Interviewer: The binder covers a largely helical surface of the target, with a few loops and strands beside it, where hydrophobic side chains mix with several arginines. The target is a virulence protein from Bacteroidales, possibly just one domain of it.

The target sequence is: MKRATITMDGSGRVAVPSDIANVWMSEMELVTLFDVIAPTLRAAVRAVYRSGVLQSCEVERRIRLPNGYYLEVYALPMVMALAFRINTSNAARVRNVLLERLCLRKDRQMLWLSLGETSFYLCPNPTQTCLCDA

The starting antibody Fv is: VH: QVQLVQSGAELKKPGASVKLSCKASGYTSTDSLVSWVKQATGQGLEWIGEIDTEDDDTYYNEKFKGRATLTADKSTSTAYMELRSLRSEDSAVYFCARVFFSSNSAIWGTGTTVTVSS VL: DIQMTQSPSSLSASVGDRVTITCKASDHIDKLLAWYQQKPGQAPRLLISGASKLHTGVPSRFSGSGTGKDYTLTISSLQPEDFATYYCQQWNPYTETFGGGTKVEIK

Structure prediction before any mutation:
Amino acid sequence: MKRATITMDGSGRVAVPSDIANVWMSEMELVTLFDVIAPTLRAAVRAVYRSGVLQSCEVERRIRLPNGYYLEVYALPMVMALAFRINTSNAARVRNVLLERLCLRKDRQMLWLSLGETSFYLCPNPTQTCLCDA
Amino acid sequence: QVQLVQSGAELKKPGASVKLSCKASGYTSTDSLVSWVKQATGQGLEWIGEIDTEDDDTYYNEKFKGRATLTADKSTSTAYMELRSLRSEDSAVYFCARVFFSSNSAIWGTGTTVTVSS
Amino acid sequence: DIQMTQSPSSLSASVGDRVTITCKASDHIDKLLAWYQQKPGQAPRLLISGASKLHTGVPSRFSGSGTGKDYTLTISSLQPEDFATYYCQQWNPYTETFGGGTKVEIK
Repeated sequence: MKRATITMDGSGRVAVPSDIANVWMSEMELVTLFDVIAPTLRAAVRAVYRSGVLQSCEVERRIRLPNGYYLEVYALPMVMALAFRINTSNAARVRNVLLERLCLRKDRQMLWLSLGETSFYLCPNPTQTCLCDA
Repeated sequence: QVQLVQSGAELKKPGASVKLSCKASGYTSTDSLVSWVKQATGQGLEWIGEIDTEDDDTYYNEKFKGRATLTADKSTSTAYMELRSLRSEDSAVYFCARVFFSSNSAIWGTGTTVTVSS
Repeated sequence: DIQMTQSPSSLSASVGDRVTITCKASDHIDKLLAWYQQKPGQAPRLLISGASKLHTGVPSRFSGSGTGKDYTLTISSLQPEDFATYYCQQWNPYTETFGGGTKVEIK
């Protein structure tokens, strides 16, 4: 499975892929992105699930690596949720870039303009291909 | 600064139980993972288990299942480890380590010495 | 559970020596591995996380590397304060097993 990731270079510049809907990131990639240790990331993931805003079946997927091993990966909604819960300078930069990307992307966002009021229609969530198999 | 204060040394007889505490001070946060680690004199580190203090989910090293019970009290920011049916090989220093999701580091307690002798 | 085999169990070295310690995991751990230093009577101190990332305040003479199952801690020029016991630990979300430790002693 070909997937995209969000990365940060040595100067703190966040690189967001053009196909943001295909973002799937491993625990190690998230640990690196947010500049935390693995237990901190795990605590944040558990807190997201406990809040009920996301369910693991919606945002987790196993992918088979070329060497035959499986890698657990998280979808963009989880990456965003973590960016808002983790308190590091890296997380703050990721939050800002993702928000700018979502709010300013013309092809993925519509704004409803009404005289005398403000209404927003955010881009639809990407179609999830990893669903809960109940 | 967050500090972990562990309970004092314990002297126990074989067959008894011990309940150790690990209190976080300087924070009111409740979202943490608390791990417990055993170190017998002159020996290596051995992971006992961990507890997620938000929902009390626990995970245990198979070696300690059935004898160890991890609990937490969110109102006092204190985690507990109870070890039952003590044996002489349970004589060790027991460390707690906490990871808060708002922090990028693990914080270790200074350890509690448990001595089991007949 | 993932087993961590650490070697050597002990070594003798002199100040200025390059020291290499290895850990082998029983299954792939995707670089979710930490290295700790422990001096007698003290709690362990985190040195390296994510296999290769130096923790804040750790001297640059410490480095880590590895992928898959095989991981290495290197001390490029041993200092007097580096005589201690070193442990690897894998950070599986539900199990966090340690290697057996490596005692670094003065020659």

How should we read the results?

Designer: Every structure here, and every gain, loss or lack of effect, is a computational estimate rather than a measurement. Numbering runs sequentially along each chain, not by an antibody scheme.

Interviewer: Take VL Leu32Tyr. In CDR-L1, the leucine rests against target Glu27 and Met28. What happens?

Designer: The predicted effect is strongly negative. The variant has no reliable pose, so its contacts are unknown. A rigid aromatic ring may be too large for the space leucine fills.

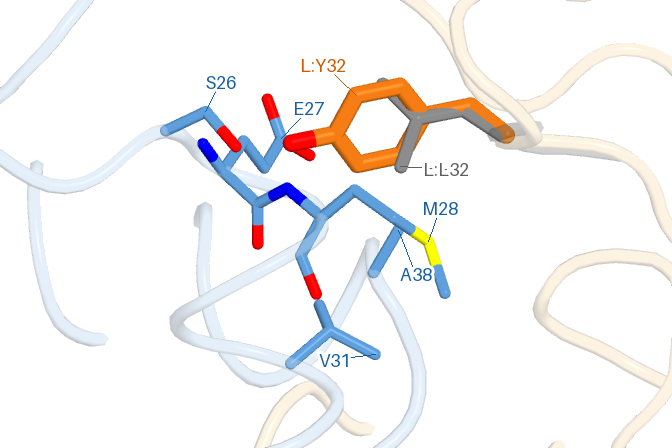
VL Leu32Tyr is overlaid on the earlier pose near target Glu27, Met28 and Ala38, with the old side chain gray, the new one orange and target residues blue. The close-ups each come from a single predicted structure, whose polar contacts are dashed; some don't hold up in repeat predictions, and the text doesn't count them.

Interviewer: And VL Gly50Pro, in CDR-L2, where glycine just grazes target Met28?

Designer: It comes out far behind in the prediction, with no dependable placement. Proline adds bulk and restricts the backbone, and either could disturb this loop.

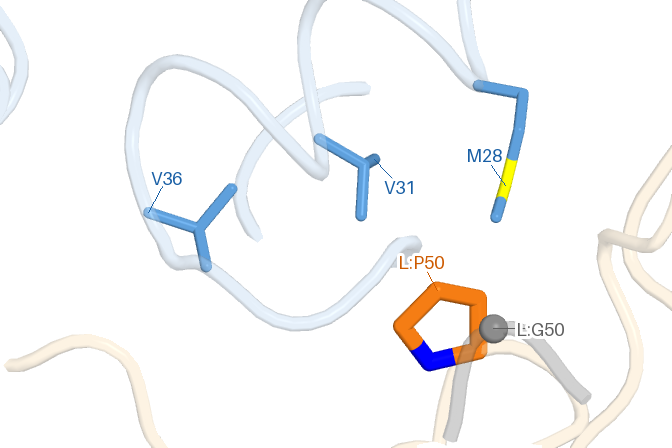
VL Gly50Pro is shown with target Met28, Val31 and Val36.

Interviewer: VH Ala106Gly removes a CDR-H3 methyl group that lightly touches target Ile37. Does it matter?

Designer: The modelled interface deteriorates sharply, and the pose becomes uncertain. So faint a contact hardly explains that; perhaps glycine makes the loop too flexible.

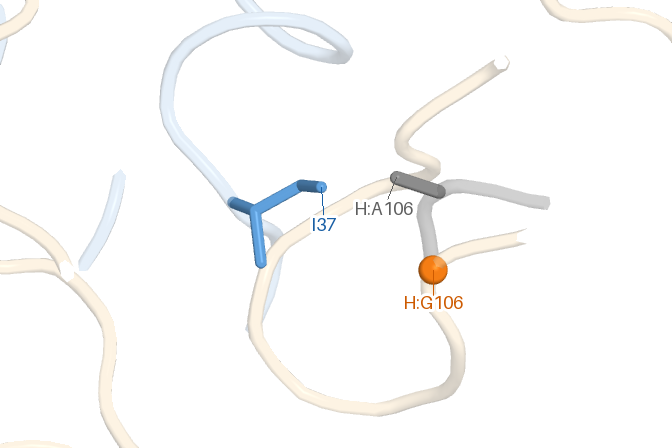
VH Ala106Gly is overlaid on the earlier pose beside target Ile37.

Interviewer: What about VL Lys31Phe? That CDR-L1 lysine lies against target Met28.

Designer: This variant is a much poorer predicted binder and has no trustworthy pose. Phenylalanine often pairs well with methionine, but this spot may need a slender chain that can bend its charged tip toward water.

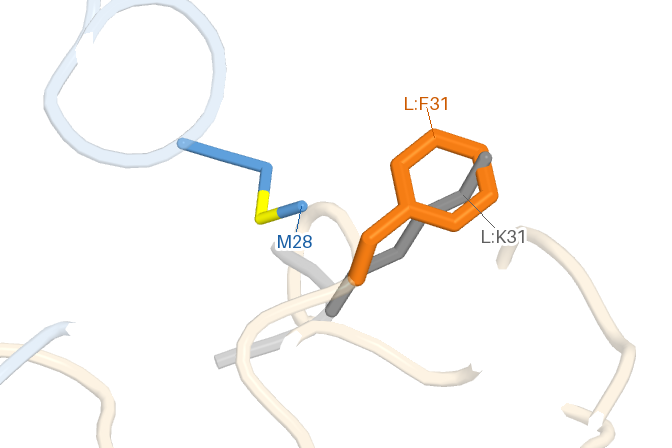
VL Lys31Phe is shown with target Met28.

Interviewer: Next door, VL Asp30Asn replaces an aspartate that contacts target Leu71. How does it fare?

Designer: It is predicted to diminish binding greatly, again without a settled pose. The shape is nearly unchanged, so the charge may matter, though the leucine contact doesn't explain why.

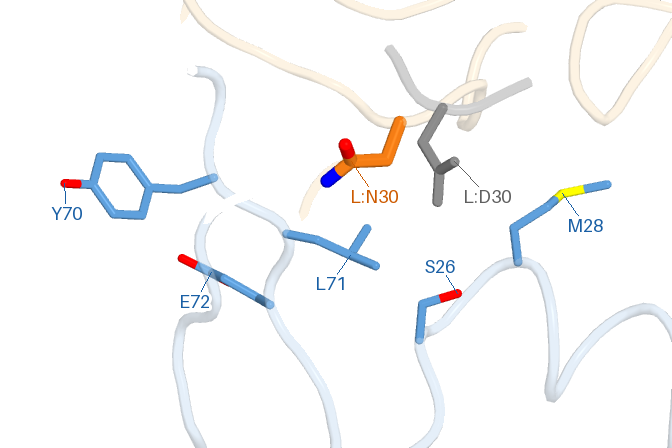
VL Asp30Asn is shown with nearby target residues, including Met28, Leu71 and Glu72.

Interviewer: In CDR-H3, the phenylalanine sits on target Ala43, Ala44 and Arg85. What does VH Phe101Met do?

Designer: It comes out ahead in the prediction, and the variant becomes the current lead. Methionine keeps only the Ala44 contact. Its flexible chain may settle against the helix more easily than a ring does.

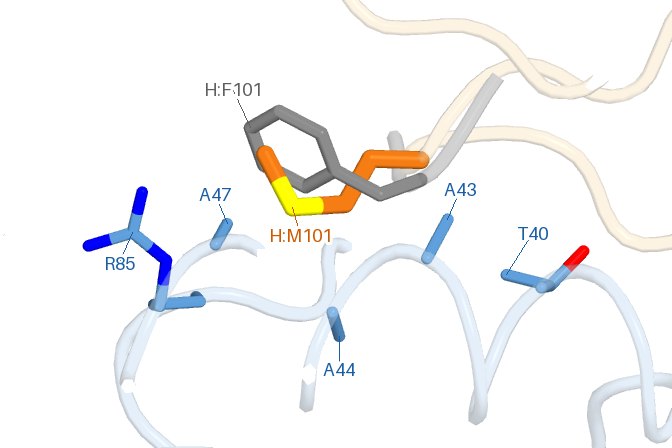
VH Phe101Met is shown with target Thr40, Ala43, Ala44, Ala47 and Arg85.

Interviewer: On that lead, consider VH Val99His, also in CDR-H3. The valine starts out against target Pro39 and Thr40.

Designer: Here the predicted effect is heavily negative, and no convincing pose emerges. The imidazole ring probably needs more room than this position offers.

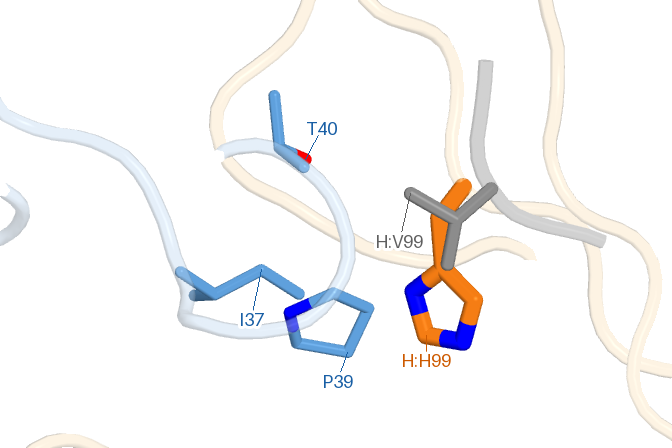
VH Val99His is shown with target Ile37, Pro39 and Thr40.

Interviewer: How does VL Leu32Tyr behave alongside VH Met101? The leucine still contacts target Glu27 and Met28.

Designer: Once more it falls far behind in the prediction, with an unresolved pose. The same result in both backgrounds suggests a local problem with fitting tyrosine.

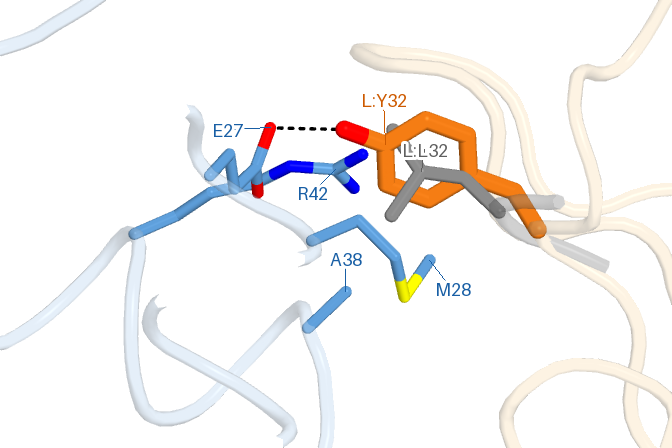
VL Leu32Tyr is shown with target Glu27, Met28, Ala38 and Arg42.

Interviewer: And VH Leu33Trp, where the CDR-H1 leucine covers target Pro39 and Ala43?

Designer: The modelled interface deteriorates badly, leaving no reliable placement. Those small residues let the binder approach the helix closely, and tryptophan may push it away.

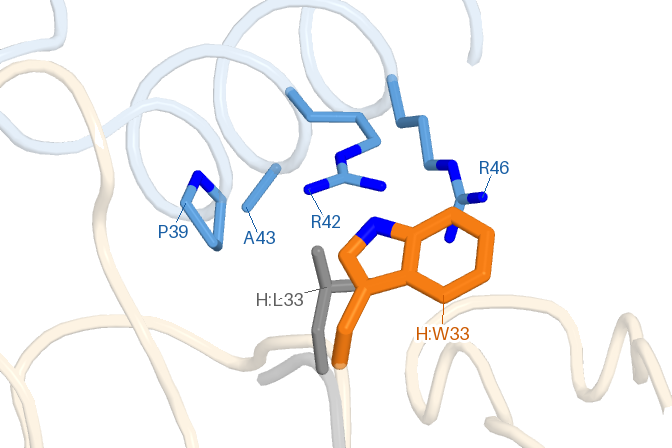
VH Leu33Trp is overlaid on the earlier pose near target Pro39, Arg42, Ala43 and Arg46.

Interviewer: VH Asp52Arg reverses a charge in CDR-H2. The aspartate lies against target Arg46 and forms salt bridges with it and Arg50. What follows?

Designer: The mutation is predicted to boost binding and joins the current lead. The arginine gives up those bridges and only brushes target Ala43, Ala44 and Ala47. Elsewhere, VH Met101 moves from target Ala44 to Thr40, VH Val99 loses Thr40, and VL Asn92 gains a backbone hydrogen bond to target Arg42. The benefit may come from this resettling, since the arginine's own contacts explain little.

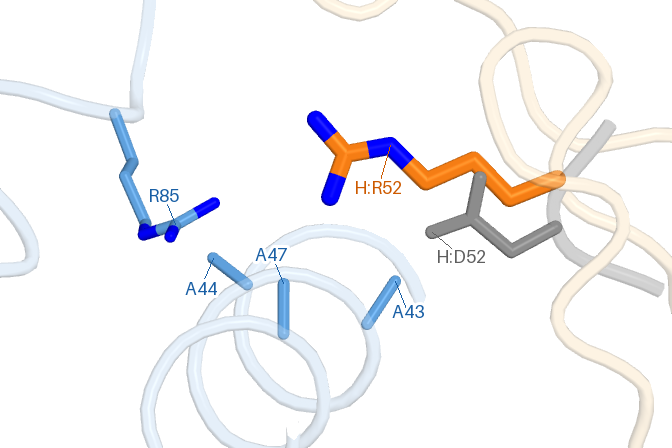
VH Asp52Arg is shown with target Ala43, Ala44, Ala47 and Arg85, with the old binder overlaid on the new pose.

Interviewer: VH Val99 now rests on target Ile37. What about Val99Ser?

Designer: That variant is a better predicted binder and takes over as the current lead. Serine keeps the Ile37 contact and hydrogen-bonds to target Thr40. VH Met101 regains target Ala44 and forms a backbone-to-backbone hydrogen bond with Asn87. A small polar side chain seems to seat the loop better, even though VH Arg52 now lies near the like charge of target Arg85.

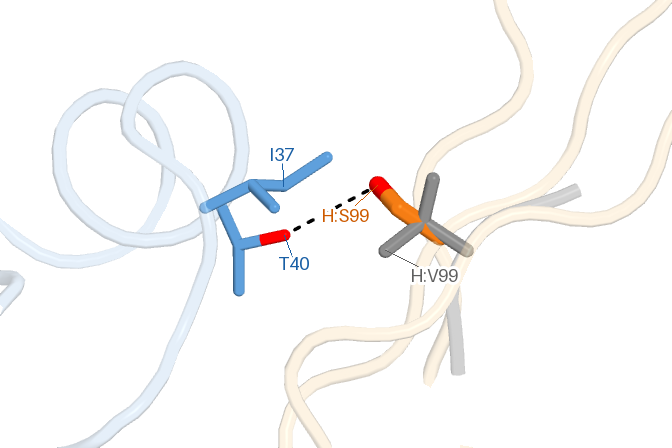
VH Val99Ser is shown with target Ile37 and Thr40.

Interviewer: VL His55Gln changes a CDR-L2 residue with no steady target contact. Is there any effect?

Designer: The predicted effect is positive, so the current lead keeps it. Glutamine makes no lasting contact either, and the interface offers no explanation.

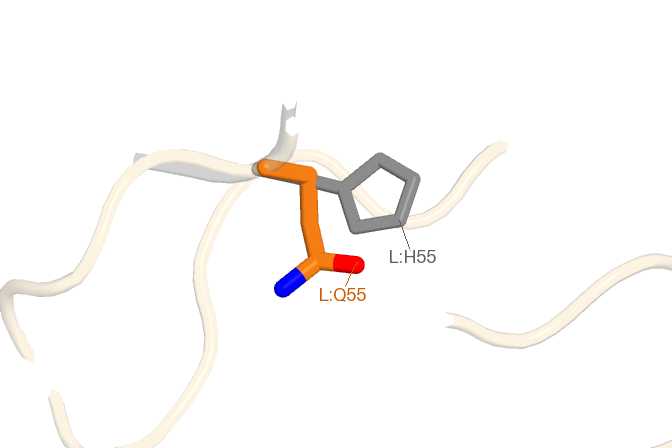
VL His55Gln is shown, with no target residue close enough to draw.

Interviewer: Back in CDR-H3, what of VH Ser102Arg? The serine touches target Asn87.

Designer: It is predicted to diminish binding substantially. Arginine still touches Asn87, so the contacts don't account for the drop. Its bulk, or more positive charge near an arginine-rich surface, may be responsible.

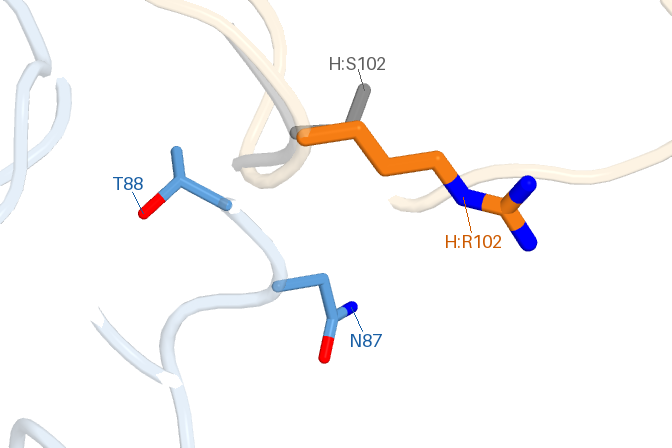
VH Ser102Arg is shown with target Asn87 and Thr88.

Interviewer: And VH Ser99Asn, replacing the serine that contacts target Ile37 and hydrogen-bonds to Thr40?

Designer: The variant comes out far behind in the prediction. Asparagine keeps Ile37 but loses the Thr40 bond. VH Met101 also loses target Ala44, and VH Asn104 loses its backbone hydrogen bond with target Asp35. Taken with histidine, this suggests that polarity isn't enough: the side chain must also be small.

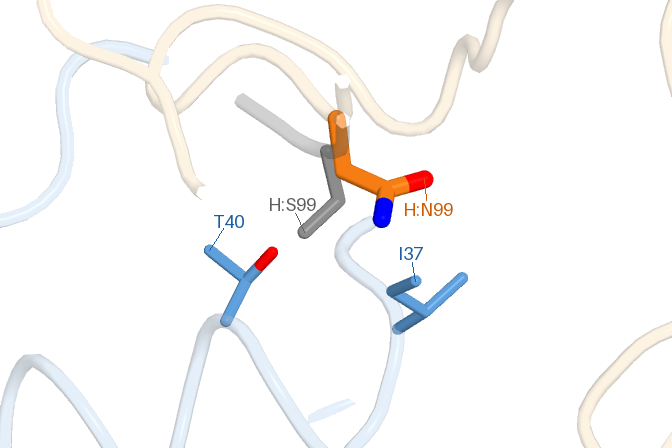
VH Ser99Asn is shown with target Ile37 and Thr40.

Interviewer: Which design is best overall?

Designer: The one carrying VH Asp52Arg, Val99Ser and Phe101Met with VL His55Gln. It is a far better predicted binder than the start, with a confidently modelled interface.

Its sequence is: VH: QVQLVQSGAELKKPGASVKLSCKASGYTSTDSLVSWVKQATGQGLEWIGEIRTEDDDTYYNEKFKGRATLTADKSTSTAYMELRSLRSEDSAVYFCARSFMSSNSAIWGTGTTVTVSS VL: DIQMTQSPSSLSASVGDRVTITCKASDHIDKLLAWYQQKPGQAPRLLISGASKLQTGVPSRFSGSGTGKDYTLTISSLQPEDFATYYCQQWNPYTETFGGGTKVEIK

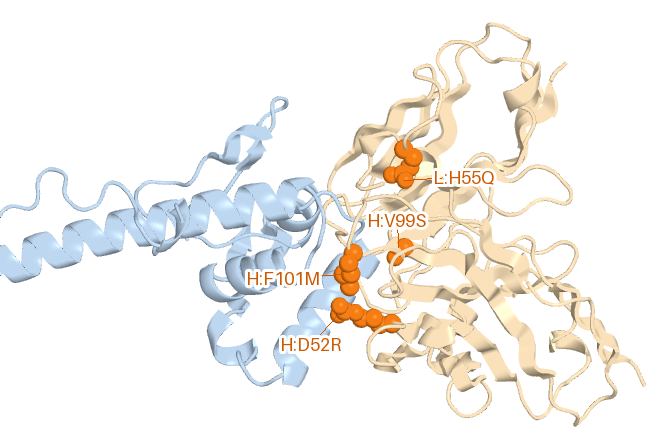
The whole final complex shows the target in pale blue, the binder in pale orange and the changed side chains as orange spheres.

Interviewer: So what does this target want from a binder?

Designer: The predictions favor a close fit along target Ile37 to Ala44. That means a small hydroxyl at VH 99 for Thr40, flexible methionine at VH 101, leucine at VH 33, and VL Trp91 over target Ile37 to Pro39. Around target Met28, they favor keeping VL Lys31, Leu32 and Gly50, with VL Asp30 nearby.

In the final model, acidic VH Glu50, Asp55 and Asp57 pair with target Arg46 and Arg50, while VH 52 does better as arginine, hydrogen-bonding to the target Ala43 backbone. VL Lys53 and VH Asn104 hold target Asp35.

The predictions disfavor new aromatic rings at VL 31, VL 32 and VH 33, histidine or asparagine at VH 99, and arginine at VH 102. They also argue against changing backbone freedom with proline at VL 50 or glycine at VH 106.